The target was bS6, a protein of the bacterial small ribosomal subunit. Its site was a beta-sheet face and neighbouring loops, mixing aliphatic, aromatic and charged side chains.

Target sequence: MLTEYEMVTLFHPRLDEEGVEQVSQWLQDRIASLGGEDITVIPWGRRKLAYPIQKQLEATYIQIDFKLDGSRVAELTRAMRIHEDIMRQLVVRKQDL

Starting nanobody sequence: EVQLQASGGGLVQPGGSLRLSCAASGIRSFAFDMSWYRQAPGKQREVVATIAVAGGPNYQDSVEGRFTISRDMAKNTVYLQMNSLKPEDTAVYFCNAEDMRSDDEDYWGQGTQVTVSS

Computed backbone of the complex, before any changes:
């Protein structure tokens, strides 16, 4: 059974537009490989951070909405945590919003 | 339309506690950074605590360990638990919501007065 999720990701500001697109595509491919469906990317743009993250004062924000089996979310977030250009992510079930 | 309604202020003795609430309406997403600001007479408004979209809470050094910000996403309500209050915490406290999906979209609540007097 697939659950609807909204995910916000913060990419390192060193990524230019092409770099952001490449990491975004990598995320989409990873979600799909875990059985994810209905993947939609909503860029928020480069934003100042409320506080420093990895010594950075800004990040590129991308929202990704998708459906995924809840048992596979940890696999997705684990892969993201080790990616050197993804500074932070937050995944929330859409029904909890 | 977005509305923020702050409450919970009052007069308290030093060492006391207060809990501020900021109820939001018109916000249906976790896409907002939520902050408490305060402004003492004759001073500039300053950020006290923030709970960011993609992060844990962050605090001004002078309140860290005494204040706790939290958010109930289902109720669109942000709280500031203020413990061990000091006279220097006396100020009007404001809640703020910043829409991280849109430029220049800040929303401010009405202030609630916190007075700490010996």
């Amino acid at each position: 059974m697939l659950t609807e999720y909204e995910m916000v990701t913060l990419f390192h500001p060193r990524l230019d537009e092409e770099g952001v697109e490449q990491v975004s595509q990598w995320l989409q491919d990873r979600i799909a490989s875990l059985g994810g469906e209905d993947i939609t990317v909503i860029p928020w743009g480069r934003r100042k951070l409320a506080y420093p993250i990895q010594k950075q004062l800004e990040a590129t924000y991308i929202q990704i909405d998708f459906k995924l089996d809840g048992s596979r979310v940890a696999e997705l977030t684990r892969a993201m945590r080790i990616h050197e250009d993804i500074m932070r992510q937050l995944v929330v079930r859409k029904q909890d919003l | 339309e977005v509305q923020l309604q702050a409450s919970g202020g009052g007069l308290v003795q030093p060492g006391g506690s207060l809990r501020l609430s900021c109820a939001a309406s018109g916000i249906r997403s976790f896409a907002f950074d939520m902050s408490w600001y305060r402004q003492a007479p004759g001073k500039q408004r300053e950020v006290v605590a923030t709970i960011a979209v993609a992060g844990g809470p962050n605090y001004q050094d002078s309140v860290e360990g005494r204040f706790t910000i939290s958010r109930d996403m289902a109720k669109n309500t942000v709280y500031l638990q203020m413990n061990s209050l000091k006279p220097e915490d006396t100020a009007v406290y404001f809640c703020n919501a910043e829409d991280m999906r849109s430029d220049d979209e800040d929303y401010w609540g009405q202030g609630t007065q916190v007075t700490v007097s010996s």

All structures and binding outcomes here were computed, not measured. Residues are numbered sequentially along each chain, without an antibody scheme. Each variant carried two nanobody edits and was compared with the parent, the best design up to that point.

## Variant 1: F30->K, A54->Y

In CDR1, F30 lay against the target's E6, V8, L90, V92 and L97; in CDR2, A54 touched its L10. The edited nanobody was a looser predicted binder than the parent. It had no reliable pose. Lysine may have suited the greasy patch poorly, or tyrosine may have been too bulky.

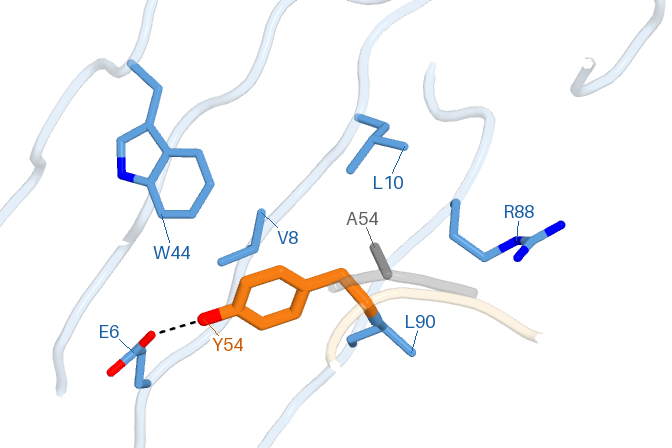
A54->Y near the target's V8, L10 and L90, with the old side chain gray, the new one orange and target residues blue. Throughout, dashed lines are the polar contacts of just the one model drawn; only those that persist from model to model count as bonds in the text.

## Variant 2: M100->F, R101->I

In CDR3, M100 rested on the target's W44, R47 and Y61, its backbone hydrogen-bonded to R47, while R101 also met W44. With these edits, predicted affinity fell. The placement became uncertain, perhaps because rigid or branched side chains followed this surface less well than long, flexible ones.

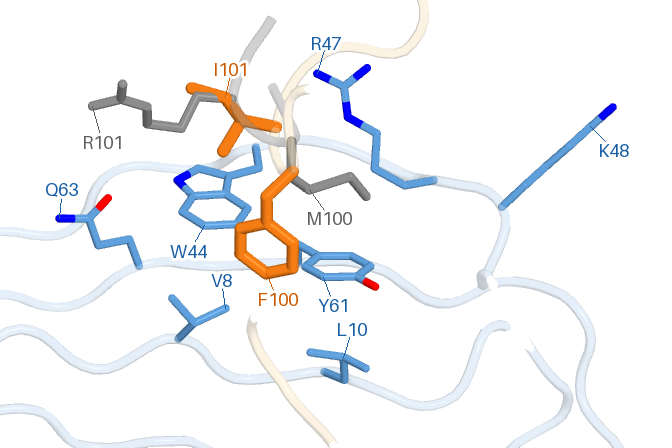
M100->F and R101->I, overlaid on the parent's pose, near the target's W44, R47 and Y61.

## Variant 3: G56->W, D103->E

G56 in CDR2 made a backbone hydrogen bond to the target's Y51, and D103 in CDR3 a salt bridge to its R47. The edits had no net effect on modelled binding. W56 leaned on the target's Y51 and R88, E103 simply touched R47, and the binder's R101 gained a hydrogen bond to the target's Q63. These gains may have offset the two lost polar links.

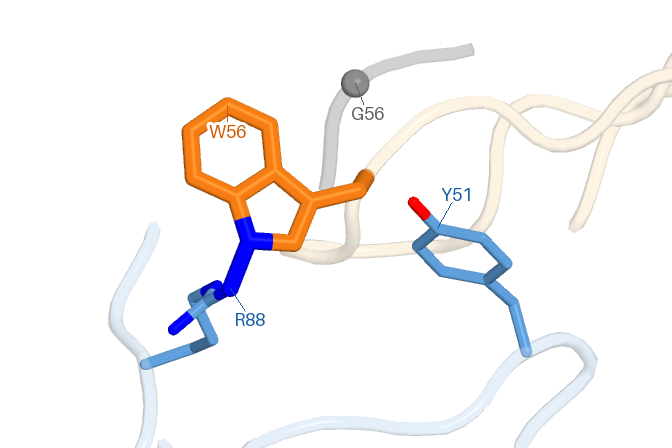
G56->W beside the target's Y51 and R88.

## Variant 4: A54->P, D103->E

A54 touched the target's L10, and D103 paired with its R47. With both edits installed, the nanobody was predicted to be an inferior binder. No dependable pose emerged. Since E103 had been tolerated in variant 3, proline, which restricts the backbone, was the likelier cause.

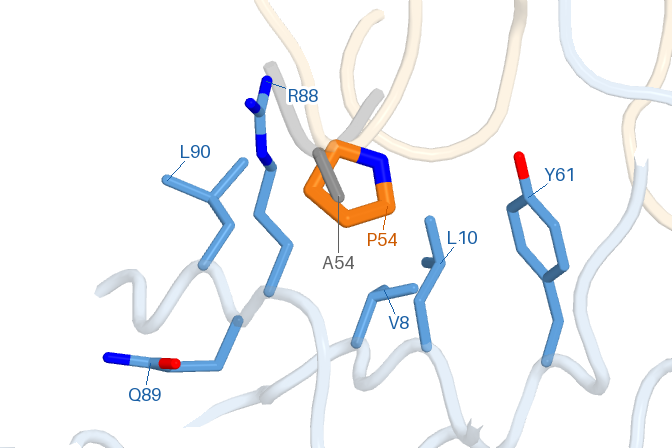
A54->P near the target's V8, L10 and L90.

## Variant 5: R28->K, D103->I

R28 in CDR1 only grazed the target's L97, while D103 held the salt bridge to its R47. This variant was expected to grip the target worse. Its position was unresolved. Isoleucine could not pair with arginine, though the lysine may also have contributed.

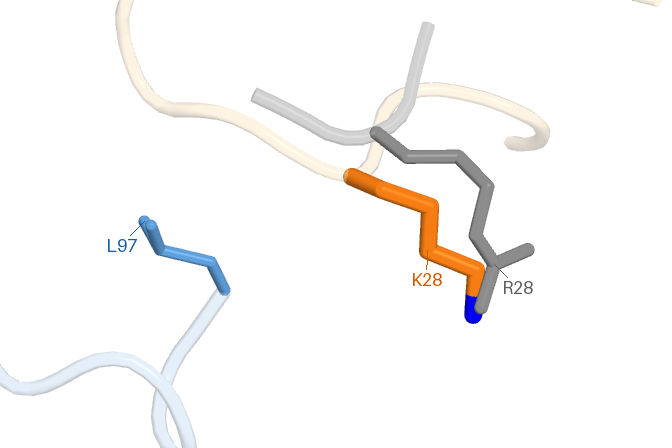
R28->K beside the target's L97.

## Variant 6: T50->I, N58->R

In CDR2, T50 brushed the target's A50 and N58 lay against its Y51. The computed verdict was neutral. I50 sat more fully on the target's A50, and R58 kept the Y51 contact, suggesting some latitude here. The parent was retained.

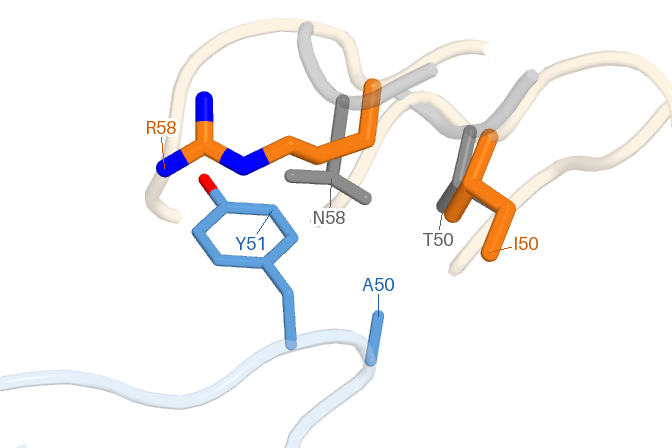
T50->I and N58->R beside the target's A50 and Y51.

## Variant 7: F30->K, M100->I

F30 covered the target's patch around V8 and L90, and M100 spanned its W44, R47 and Y61. The resulting nanobody was modelled as a looser binder, without a settled pose. Both of the broadest contacts had been altered, so either edit could have been responsible.

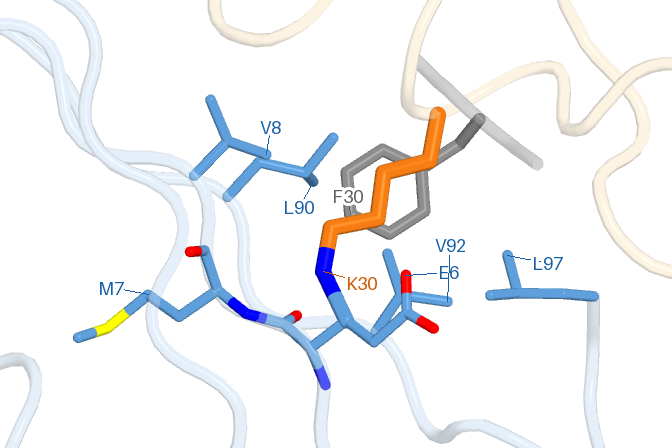
F30->K near the target's E6, V8, L90, V92 and L97.

## Variant 8: G56->V, S102->E

G56 bonded through its backbone to the target's Y51, and S102 in CDR3 skimmed its R47. Expected affinity dropped, and the complex was poorly defined. Tryptophan had been accepted at 56, so size alone seemed an unlikely reason; valine's branching near the backbone or the added charge might have mattered.

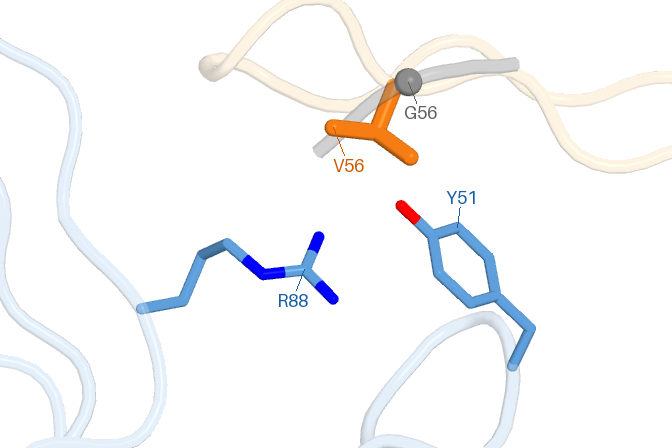
G56->V, overlaid on the parent's pose, beside the target's Y51 and R88.

## Variant 9: A54->E, M100->F

A54 met the target's L10, and M100 its W44, R47 and Y61. What followed was a predicted impairment of binding, with no trustworthy pose. A carboxylate beside leucine could have been costly, as could a stiff ring replacing methionine.

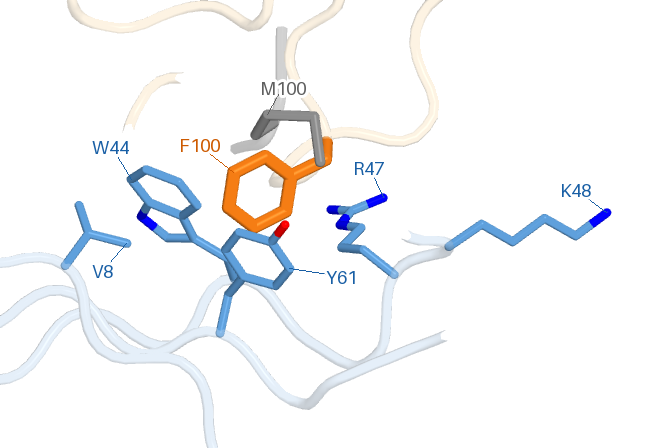
M100->F, overlaid on the parent's pose, near the target's W44, R47 and Y61.

## Variant 10: A54->Y, M100->Y

Tyrosines replaced the alanine on the target's L10 and the methionine among its W44, R47 and Y61. The nanobody proved inferior in the prediction, and could not be placed with confidence. Either ring may have crowded the interface.

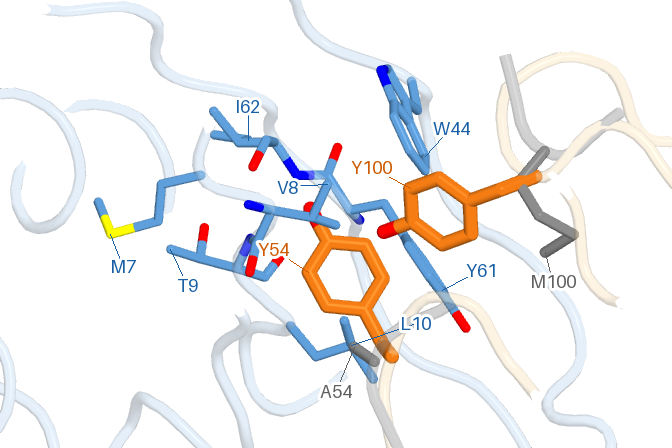
A54->Y and M100->Y, overlaid on the parent's pose, near the target's V8, L10, W44 and Y61.

## Variant 11: R28->S, A52->T

R28 lightly touched the target's L97, and A52 in CDR2 sat against its Y51. The modelled grip worsened, and the pose was unreliable. Threonine may have fitted awkwardly against the ring, but the contacts did not settle the cause.

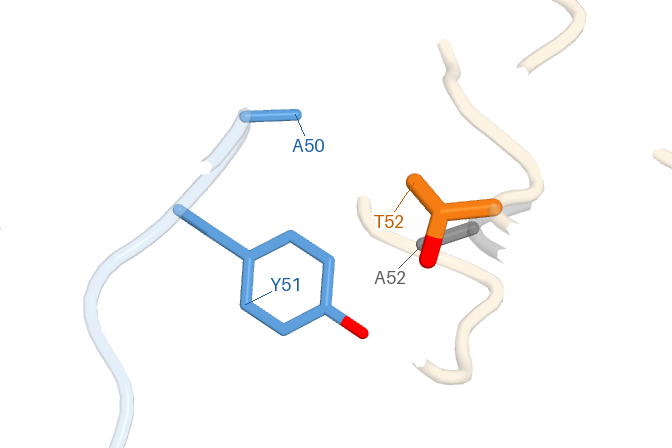
A52->T beside the target's A50 and Y51.

## Variant 12: A31->G, G55->I

A31 in CDR1 rested on the target's W44, while G55 in CDR2 only just reached its Y51 and R88. The predicted verdict was strongly favorable. I55 nestled against the target's L10, Y51 and I53, whereas G31 kept little contact with W44. Filling a hydrophobic patch that glycine had left uncovered was the probable gain, although neither edit was tested alone. This variant became the parent.

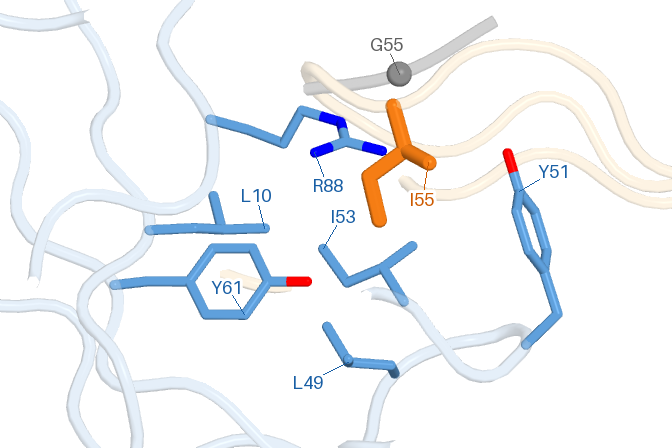
G55->I among the target's L10, Y51 and I53.

## Variant 13: A54->Q, R101->F

In the new parent, A54 skirted the target's V8, L10, R88, Q89 and L90, and R101 lay on its W44. The variant was a far looser predicted binder, with no credible pose. Glutamine may have lacked room so near the sheet, or phenylalanine may have substituted poorly for arginine, which can stack its charge on tryptophan.

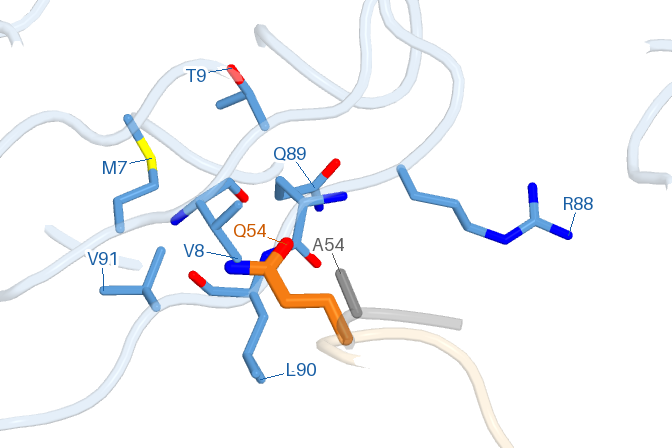
A54->Q, overlaid on the parent's pose, near the target's V8, R88, Q89 and L90.

## Variant 14: R28->Y, F30->L

R28 now formed a salt bridge with the target's E6 and touched its L97; F30 covered its E6, V8, L90, V92 and L97. With these edits, predicted affinity rose. Y28 hydrogen-bonded to the target's E6 and Q63 and lay against both, as well as L97. L30 kept all of phenylalanine's partners except L97, and the binder's V53 lost contact with the target's W44.

Tyrosine's ring and hydroxyl plausibly suited this partly polar edge while leucine kept the greasy patch covered, but their shares could not be separated. Both edits were carried into the next parent.

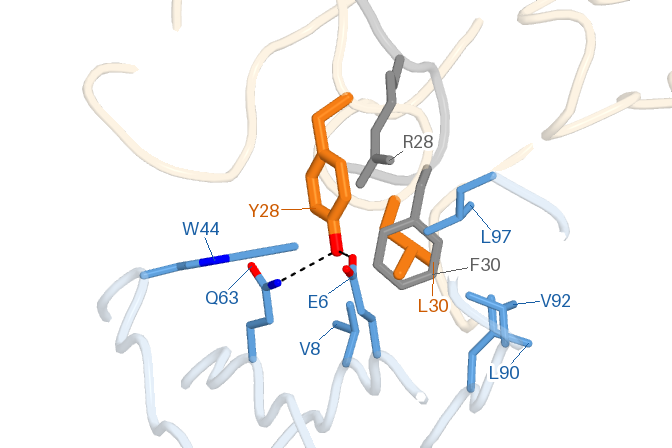
R28->Y and F30->L near the target's E6, V8, Q63, L90, V92 and L97.

## Variant 15: F32->Y, D103->E

F32 in CDR1 had no persistent target contact, and D103 by now only grazed the target's R47. Computed binding was essentially unchanged. Y32 stayed off the target, while E103 formed a salt bridge to R47. Exposed ion pairs often add little, which may explain the tie. Neither edit was kept.

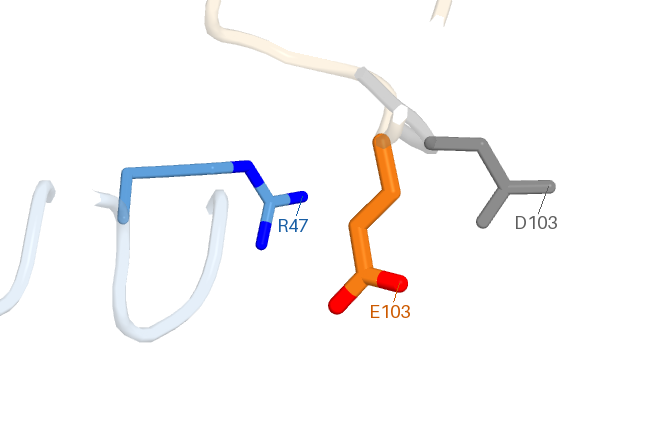
D103->E beside the target's R47.

## Variant 16: N58->L, R101->Y

N58 touched the target's Y51; R101 lay on its W44, with a backbone hydrogen bond to its R47. With these edits installed, the predicted binder was markedly inferior and lacked a convincing pose. Position 58 had accepted arginine earlier, so suspicion leaned toward the loss of R101, without clearing the leucine.

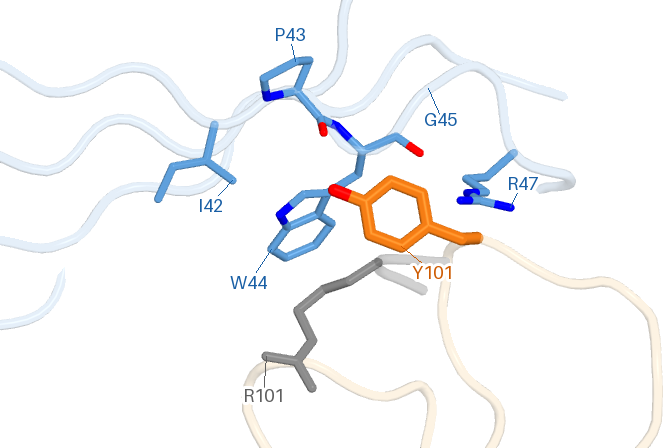
R101->Y, overlaid on the parent's pose, near the target's W44 and R47.

## Variant 17: A54->E, D103->Y

A54 sat against the target's Q89, and D103 brushed its R47. The variant was expected to grip far worse, and its placement was uncertain. Like every earlier replacement of A54, glutamate was larger and may not have fitted; losing the acid at 103 could also have hurt.

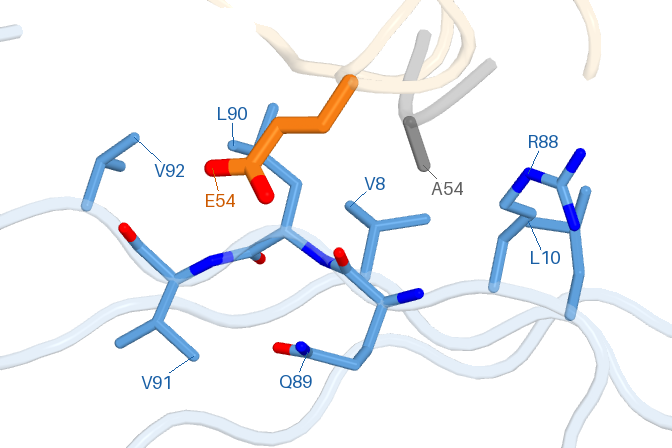
A54->E, overlaid on the parent's pose, near the target's L10, R88, Q89 and L90.

## Variant 18: D103->Y, D104->Y

D103 made slight contact with the target's R47, and neighbouring D104 had no lasting partner. The modelled verdict was strongly unfavorable. Y103 merely skimmed the target's R46 and R47, and Y104 found no steady contact.

Elsewhere, the binder's L30 gained a backbone hydrogen bond to the target's E6, while its V53 and I55 picked up the target's W44 and L49 respectively. However, Y28 lost both hydrogen bonds and its packing on E6. Removing two acids near a basic stretch of the target may have shifted the whole binder.

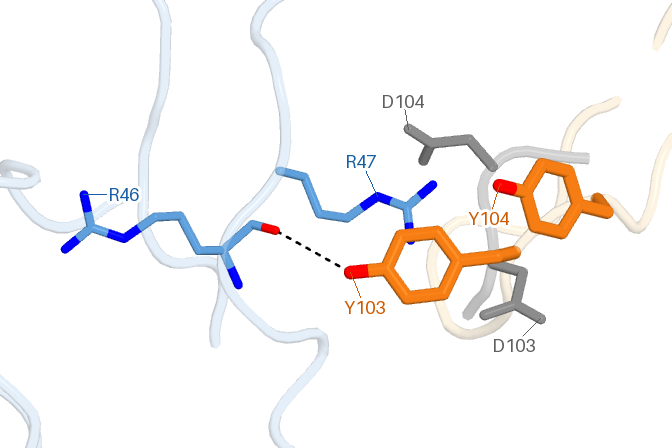
D103->Y and D104->Y near the target's R46 and R47.

## The resulting design

The best design was variant 14, carrying R28->Y, F30->L, A31->G and G55->I. It was predicted to bind far better than the starting nanobody, with a confidently modelled interface.

Final sequence: EVQLQASGGGLVQPGGSLRLSCAASGIYSLGFDMSWYRQAPGKQREVVATIAVAIGPNYQDSVEGRFTISRDMAKNTVYLQMNSLKPEDTAVYFCNAEDMRSDDEDYWGQGTQVTVSS

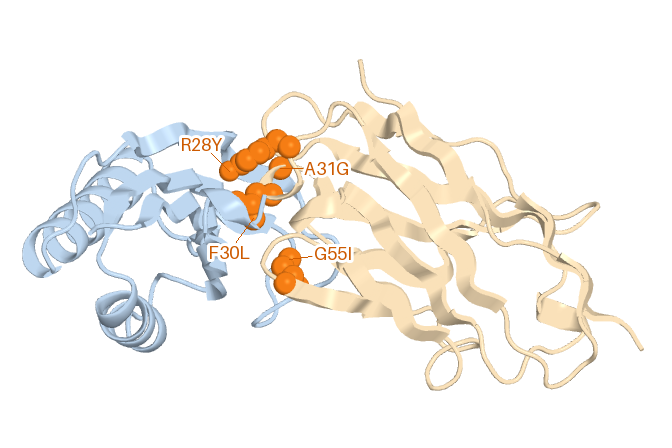
The whole final complex, with the target pale blue, the binder pale orange and side chains differing from the start as orange spheres.

## What this target wants

The predictions favored hydrophobic cover on two patches: leucine at binder position 30 on the target's V8, L90 and V92, and isoleucine at 55 on its L10, Y51 and I53. At 28 they favored tyrosine, hydrogen-bonding to the target's E6 and Q63. In CDR3 they favored keeping the long, flexible M100 and R101 against the target's W44, with backbone bonds to its R47. The binder's V53, A54 and N58 added contacts with the target's V8, Q89 and Y51 respectively, and framework A74 made a backbone bond to its D96.

Because edits came in pairs, the cautions remained inferences. The predictions argued against lysine at 30, anything larger than alanine at 54, aromatic or branched replacements at 100 and 101, and stripping the acids from 103 and 104. Extra contacts at 50 and 56, or a restored salt bridge at 103, came with no predicted gain.